A minibinder for Anopheles ATG10

The surface covered by the binder lay in the C-terminal part of the ubiquitin-like-conjugating enzyme ATG10 from Anopheles. It was built from helices and their adjoining loops, and it mixed nonpolar side chains, including several prolines, with small polar residues and charges of both signs. The binder was a helical miniprotein of 89 residues.

Target sequence: MLQSEFVKHCLKFVEISQELNDNWEIVSTPNCEDYLRTTKLFRRKETICEQEELHDEIPGLEHNDPSSAVVSTMLKDEVYMIEYHVVYSFSYQVPVLYLNIQDSRGKILNLHSAWKLLEAFKGFGSKGIYQAVTQTEHPILYRPYLCIHPCKTQDIFDSLPSTKQPIVTFLSTYGPLVKLDIDPRYGLK

Starting binder sequence: LRYKKVMLEMVDKYGGPGITEEQIPEDPDEYKMLVSGVLYYLIDYKADNGASEKILEILVDSLESVLKAKDKDDLVEVQEDFMKKVAAQ

Predicted complex (target, then binder):
Amino acid sequence: MLQSEFVKHCLKFVEISQELNDNWEIVSTPNCEDYLRTTKLFRRKETICEQEELHDEIPGLEHNDPSSAVVSTMLKDEVYMIEYHVVYSFSYQVPVLYLNIQDSRGKILNLHSAWKLLEAFKGFGSKGIYQAVTQTEHPILYRPYLCIHPCKTQDIFDSLPSTKQPIVTFLSTYGPLVKLDIDPRYGLK
Amino acid sequence: LRYKKVMLEMVDKYGGPGITEEQIPEDPDEYKMLVSGVLYYLIDYKADNGASEKILEILVDSLESVLKAKDKDDLVEVQEDFMKKVAAQ
Repeated sequence: MLQSEFVKHCLKFVEISQELNDNWEIVSTPNCEDYLRTTKLFRRKETICEQEELHDEIPGLEHNDPSSAVVSTMLKDEVYMIEYHVVYSFSYQVPVLYLNIQDSRGKILNLHSAWKLLEAFKGFGSKGIYQAVTQTEHPILYRPYLCIHPCKTQDIFDSLPSTKQPIVTFLSTYGPLVKLDIDPRYGLK
Repeated sequence: LRYKKVMLEMVDKYGGPGITEEQIPEDPDEYKMLVSGVLYYLIDYKADNGASEKILEILVDSLESVLKAKDKDDLVEVQEDFMKKVAAQ
């Protein structure tokens, strides 16, 4: 897929998003490296204290700090905000899915916390998440983002024929791994 | 295995992509991705080629069920249900 084809498909995808009352948008950059973005909120009811959100990945210092031990069974109705980006890769000539997860305090989850959260949202077994989801530098924003790496999954996308809506096919195939379940009606348009 | 037979039957009978048995993943997460991708392909293709509203409704409902599936057995049931419903049309 050429970059010009990607941008054309993004424009159509956003039109469909508006018709379905979804919230996808195109983010335009000064270098004409446009990408798709959506933000979704996820609510998690926690019956047991989850300590990993309070600990950074500092080797040898992750802790038995008594002040971080929250014994609370009903207080953790946590809201997570996941921002998803569909970004064109010139190297692979395909879309790539990037994401960031924020907790209710605005803290960006690290890779381990993100894996645990996605596993806890539980659609299926956890091995796919640990194998496919990695942390890398966002190719446009130059910040750490989580990514579904094209080489880390079975090449299912290449086994599917080309469609008139390749972004819909891409997201319907890989989105469920990271709790991005697009409306099936995107395929009707 | 059974999930492979069901996938091959679904794509063969309903004009799905030419998927070989070797391309059907054993991992449940990857299998869900394949079932989702095949159903989205069928929705796109059938909508563009004049399928009845009833067939398109069955496809949309089946994909919604795939999104809610909790394991590979659920996925196979959705696929079998899809084929049964379409055959009744």

None of these binders was made or assayed; all structures and binding effects were computed. Each step applied one or more mutations to the baseline, meaning the best design up to that point. Mutations always refer to the binder.

Step 1. G37D+D48E put an acidic side chain in place of a glycine in helix 2 and lengthened another acid in the same helix. The starting design could not be placed reliably on the target, so neither old residue had assignable contacts. With that design as the baseline, the pair lowered predicted affinity. The variant had no dependable binding mode either, leaving the loss unexplained and attributable to neither mutation alone.

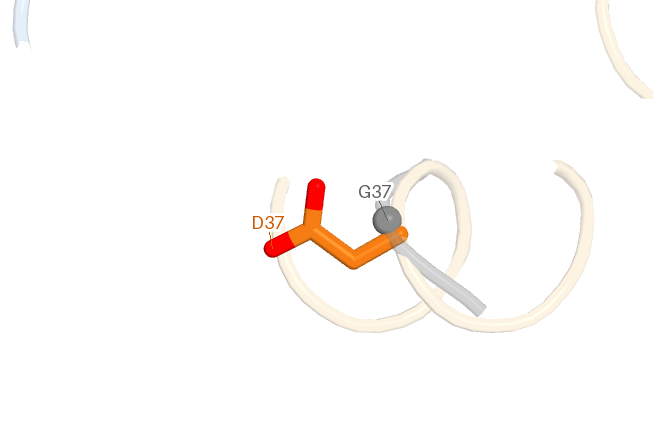
G37D, with the old binder laid onto the new pose, the old side chain gray and the new one orange; target residues, blue in the close-ups, are here too distant to be drawn. The close-ups each come from a single predicted structure, whose polar contacts are dashed; the discussion ignores those that don't recur across predictions.

Step 2. M33Y+L67Y introduced tyrosines into helices 2 and 3, replacing nonpolar residues whose partners were likewise undefined. Against the baseline, the pair likely lost on binding, and the model still settled on no trustworthy arrangement. Two bulky rings may have been harder to accommodate than methionine and leucine, but no contacts were available to support that idea.

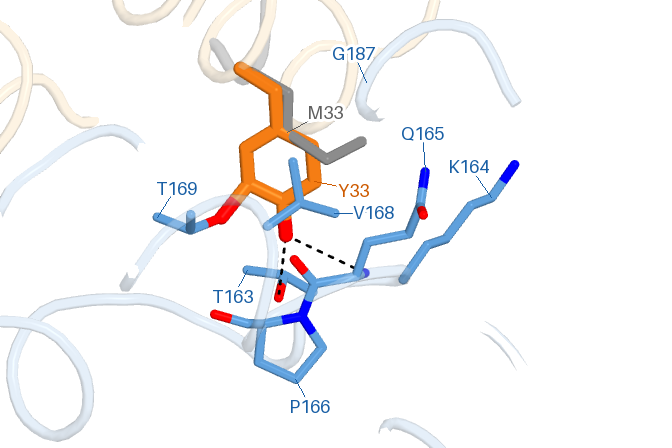
M33Y, with the old binder laid onto the new pose, near target residues including T163, V168, T169 and G187.

Step 3. Y40L exchanged a helix 2 tyrosine, which had no established contacts, for a smaller aliphatic residue. Relative to the baseline, predicted binding deteriorated. The position of the leucine on the target was equally uncertain. The aromatic ring, the hydroxyl or both may have been useful here, and the starting design remained the baseline.

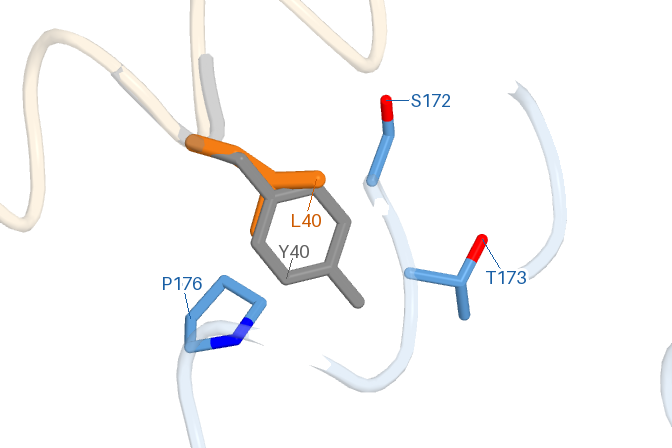
Y40L, with the old binder laid onto the new pose, beside target S172, T173 and P176.

Step 4. D44M+E64R replaced an acid in helix 2 with methionine and an acid in helix 3 with arginine; neither old residue had a defined partner. The mutations boosted predicted affinity and were carried forward. The binder now took a credible position, with M44 resting against target T163, V168, T169 and G187. R64 formed a salt bridge with target D183 and lay against P184, although it also approached the like charge of R185. Methionine probably suited its uncharged patch better than a carboxylate, which is costly to strip of water, while the charge reversal may have turned repulsion from D183 into attraction. The step did not separate these effects.

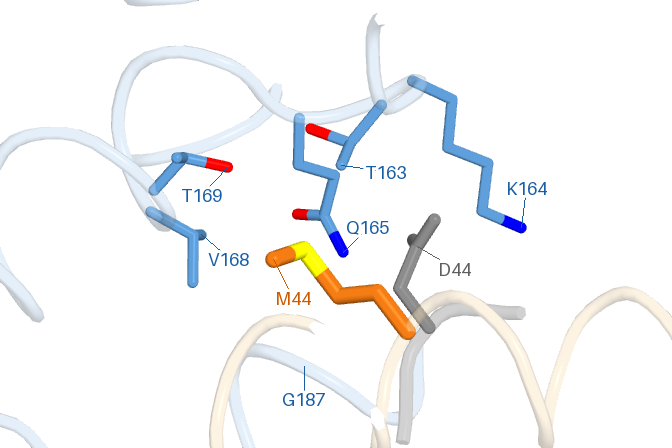
D44M among target T163, K164, Q165, V168, T169 and G187.

Step 5. I43F enlarged a helix 2 residue that sat against target G187 and L188. With the step 4 design as the baseline, the mutation lowered predicted affinity. The complex could no longer be modelled with confidence. A plausible reading was that the space beside these target residues admitted isoleucine but not a longer, rigid ring.

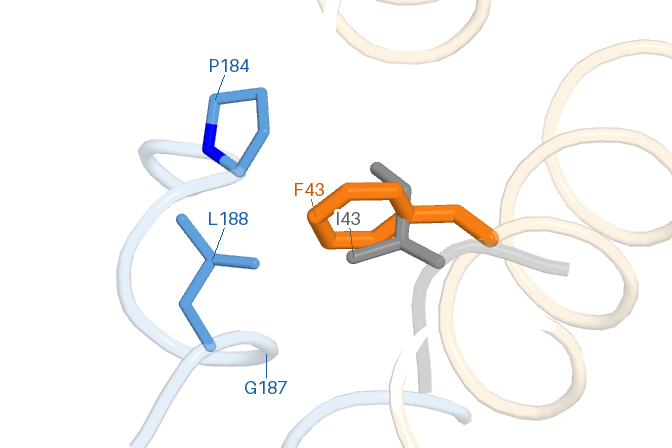
I43F beside target P184, G187 and L188.

Step 6. D48T altered a helix 2 aspartate that touched target K164 and formed a salt bridge with it. Against the baseline, it likely lost on binding by a wide margin. No reliable placement remained for the variant. Threonine could not supply the ion pair, and its β-branched shape is not ideal in a helix, so both factors may have contributed. The glutamate tried in step 1 had kept the charge, but G37D obscured its effect.

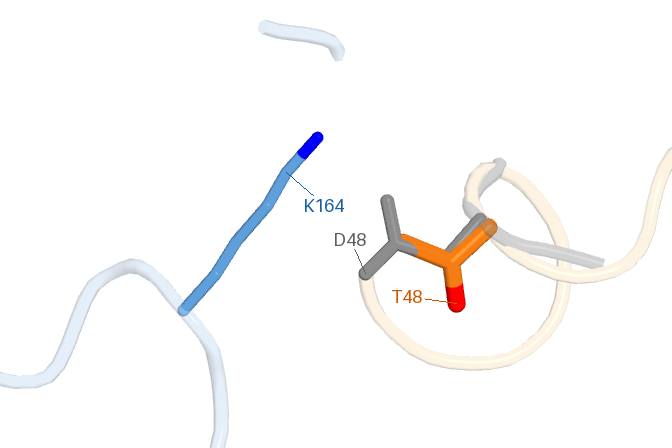
D48T and target K164, with the variant laid onto the earlier design's pose.

Step 7. L67N placed a small amide in helix 3, where leucine had lain against target D181. Relative to the baseline, predicted binding improved greatly, and the mutation was kept. N67 touched the same aspartate, probably offering the carboxylate a more compatible neighbour than a hydrocarbon, although no hydrogen bond was seen. Contacts also shifted farther away. Binder P17 moved from target I156 and L160 to P161, and binder I19 left I156, while binder E30 and K32 gained contact with target I156 and P176, respectively. Part of the benefit may therefore have come from a reseating of the binder.

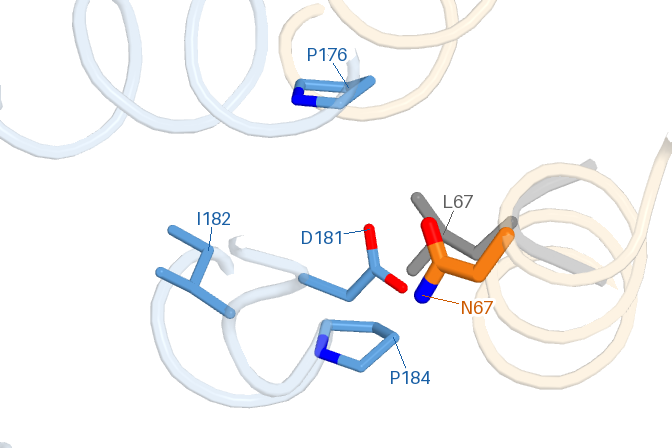
L67N with target P176, D181, I182 and P184.

Step 8. S36A removed a helix 2 hydroxyl that hydrogen-bonded to the backbone of target S172. The mutation severely compromised predicted affinity. Alanine only grazed target S172 and P176, and the packing of binder D29 against target K122 and of binder K32 against P176 disappeared. Since alanine generally favors helices, the loss more likely arose at the interface, where a short hydrogen-bonding side chain may have held helix 2 in register.

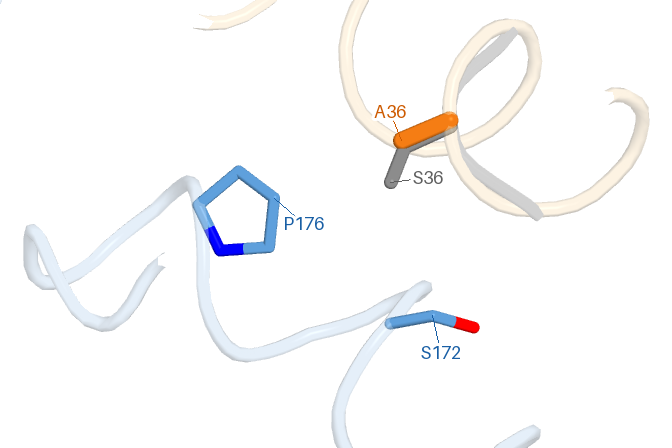
S36A beside target S172 and P176.

Step 9. I19V shortened by one carbon a loop residue that leaned on target S159. With the step 7 design as the baseline, it sharply lowered predicted affinity. Valine kept no consistent contact with the target. Binder K32 again lost target P176, and new contacts of binder D29 with target F124 and binder M44 with target Q165 did not compensate. The reach of isoleucine may have helped position the loop, though so small a contact hardly explained the size of the effect.

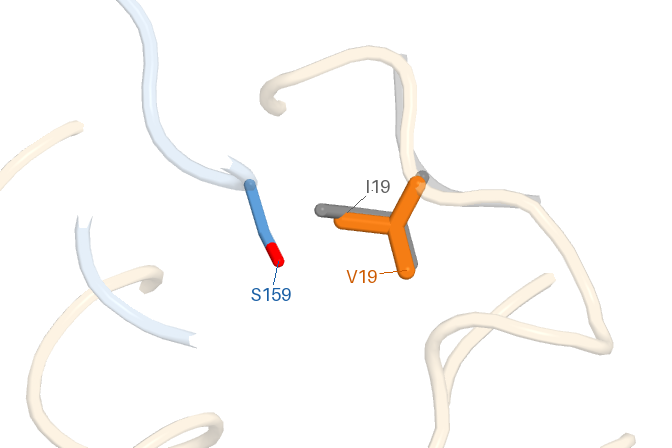
I19V and target S159.

Step 10. L63A cut back a helix 3 leucine that pressed against target P184. Against the baseline, it likely won on binding by a large margin, and it was carried forward. Alanine still touched P184, while binder V60 gained contact with target L188 and binder M44 with target Q165. Leucine had probably been larger than the site required. A methyl group could preserve the proline contact while letting the neighbouring side chains close in.

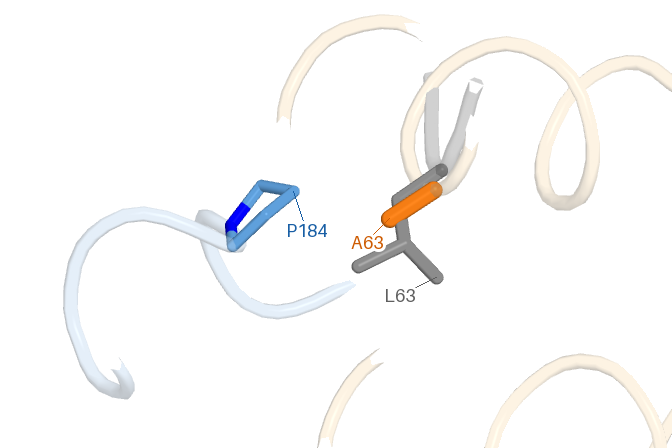
L63A and target P184.

Step 11. D71E lengthened an acidic loop residue that only brushed target F124. Relative to the new baseline, predicted binding persisted essentially unchanged, and the mutation was not kept. Glutamate made the same glancing contact, suggesting that extra reach found nothing useful at this edge of the interface.

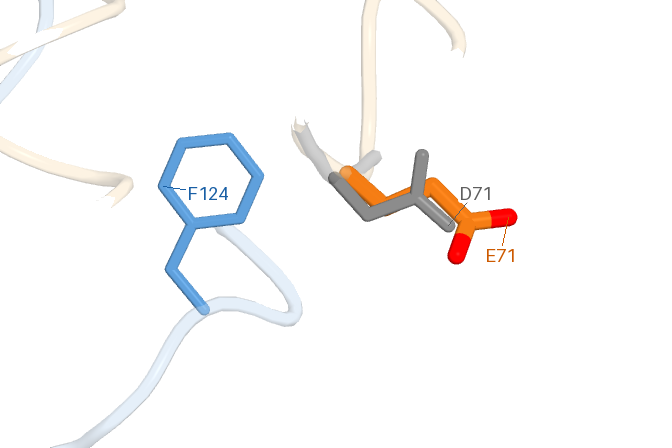
D71E near target F124.

Step 12. P28Y replaced a proline near the start of helix 2 that rested on target F124. The mutation spared predicted affinity, and the baseline stayed as it was. Tyrosine found no lasting partner, but its binder neighbour D29 gained a hydrogen bond to the backbone of target G128. The two changes may have cancelled, or the proline contact may have been worth little.

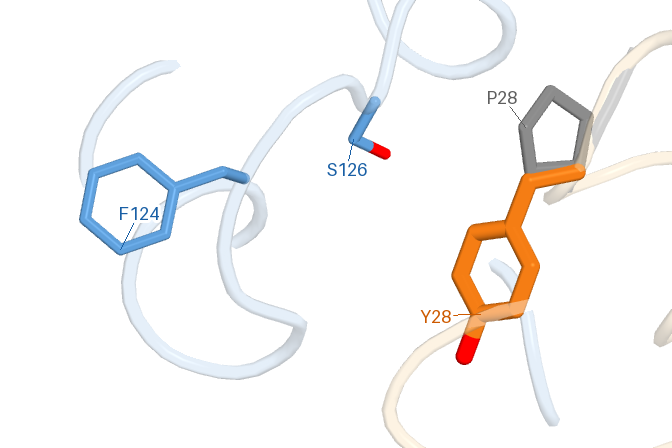
P28Y with target F124 and S126.

Step 13. D71V returned to the loop aspartate at the fringe of target F124, this time with a nonpolar replacement. It kept predicted affinity at about baseline and was not retained. Valine also scarcely reached the ring, although binder K70 now settled against it. Together with step 11, this suggested that position 71 was largely indifferent to charge and shape.

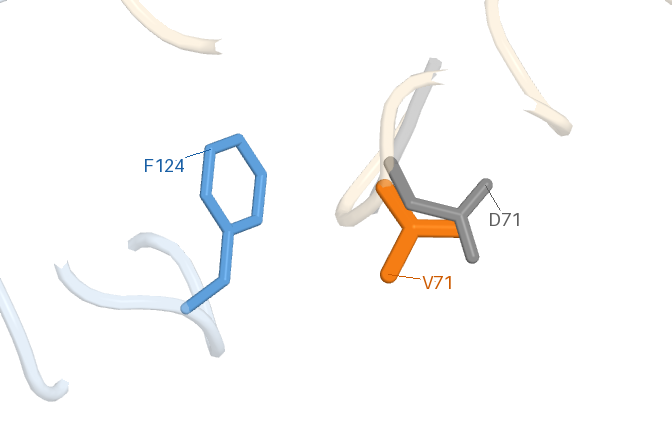
D71V near target F124.

Step 14. K70E reversed the charge of a loop lysine that skimmed target K122, G123 and F124. Against the baseline, it likely tied on binding and was set aside. Glutamate made only faint contact with G123 and F124 and formed no salt bridge with K122. The side chain was probably too exposed to water for a nearby opposite charge to matter.

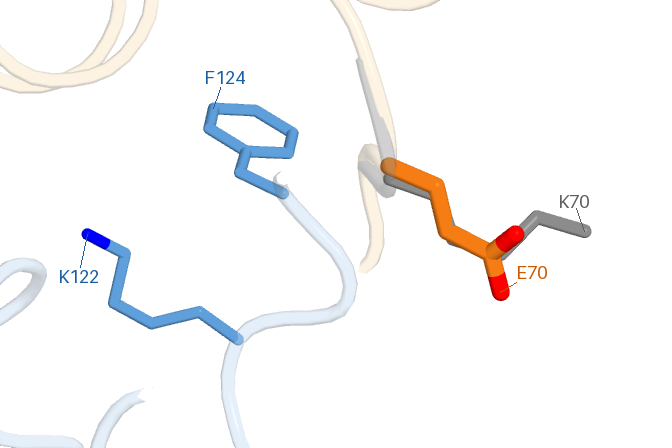
K70E with target K122 and F124.

Step 15. P28K+K32Y changed two helix 2 residues that both lay on target F124, with K32 also meeting target P176. Relative to the baseline, predicted binding persisted much as before, and neither mutation was kept. K28 hardly reached target F124 and G125, Y32 retained only P176, and binder D29 lost target L177. A tyrosine ring against proline may have offset these losses, but the result also agreed with step 12 in suggesting that packing on F124 contributed little.

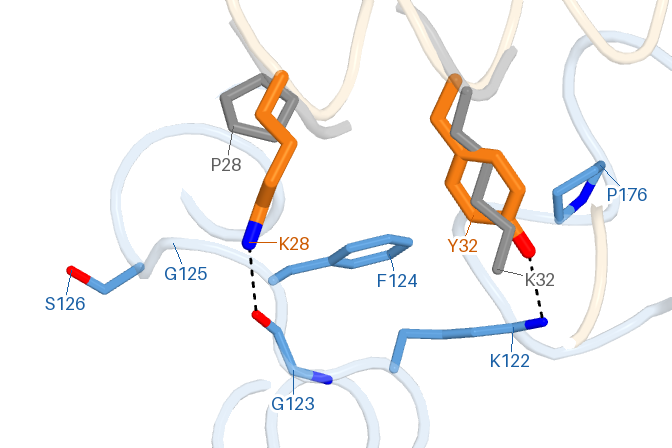
P28K+K32Y beside the target segment from K122 to S126 and target P176.

Step 16. I43K put a charged side chain where the helix 2 isoleucine now nestled against target P184, G187 and L188. The mutation heavily compromised predicted affinity. Lysine hydrogen-bonded to the backbone of target P184 and Y186 and still touched P184 and L188. However, binder A47 and L56 both lost L188, and binder M44 lost target Q165. The new bonds probably could not repay the cost of partly burying a charge and loosening the surrounding packing. Taken with I43F, this pointed to a site selective for both shape and nonpolar character.

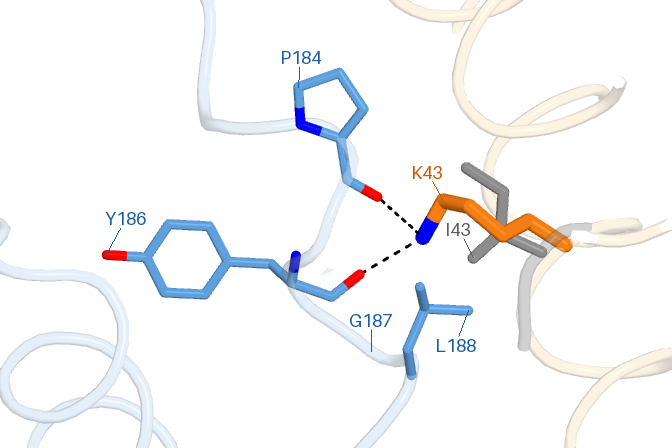
I43K among target P184, Y186, G187 and L188.

Step 17. R64M removed the charge of the helix 3 arginine that paired with target D183, lay along P184 and stood close to R185. It kept predicted affinity near baseline and was not adopted. Methionine preserved only the P184 contact. Losing the salt bridge may have been balanced by relief from the repulsion of R185. In this background arginine was dispensable, which suggested that the gain in step 4 owed more to M44, to removal of E64, or to both.

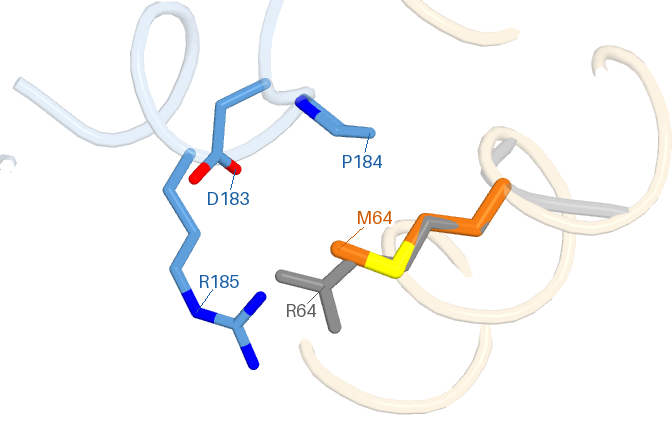
R64M beside target D183, P184 and R185.

The best design was that of step 10, which carried D44M+L63A+E64R+L67N. It was predicted to bind far better than the starting design, through a confidently modelled interface.

Final binder sequence: LRYKKVMLEMVDKYGGPGITEEQIPEDPDEYKMLVSGVLYYLIMYKADNGASEKILEILVDSARSVNKAKDKDDLVEVQEDFMKKVAAQ

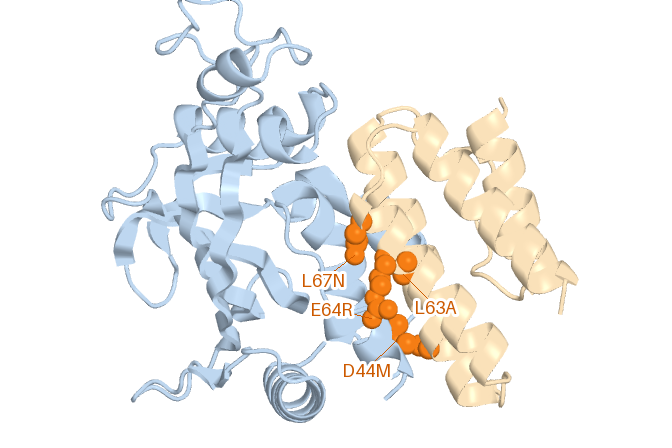
The whole final complex, with the target pale blue, the binder pale orange and the side chains that differ from the start shown as orange spheres.

The predictions favored an interface carried by binder helix 2, with aliphatic isoleucine at 43 and, on the evidence of a paired mutation, methionine at 44, facing the target around V168, P184, G187 and L188. They also favored specific polar partners: serine at 36 for the backbone of target S172, aspartate at 48 for target K164, and tyrosine at 40, which in the final model packed against target I182 and hydrogen-bonded to its backbone. Binder M33 covered target T153, I156, T173 and Y174, and binder D29 paired with target K122, but neither was varied alone.

On helix 3, the predictions favored a small residue at 63 against target P184 and a small polar one at 67 beside target D181, while either arginine or methionine served at 64. Loop position 19 preferred isoleucine to valine. Binder positions 28, 32, 70 and 71, near target F124, tolerated the mutations tried but offered no gain. The changes to avoid, as modelled, were a ring or a charge at 43, leucine at 40, 63 or 67, shortening at 19, and loss of the hydroxyl at 36 or the acid at 48.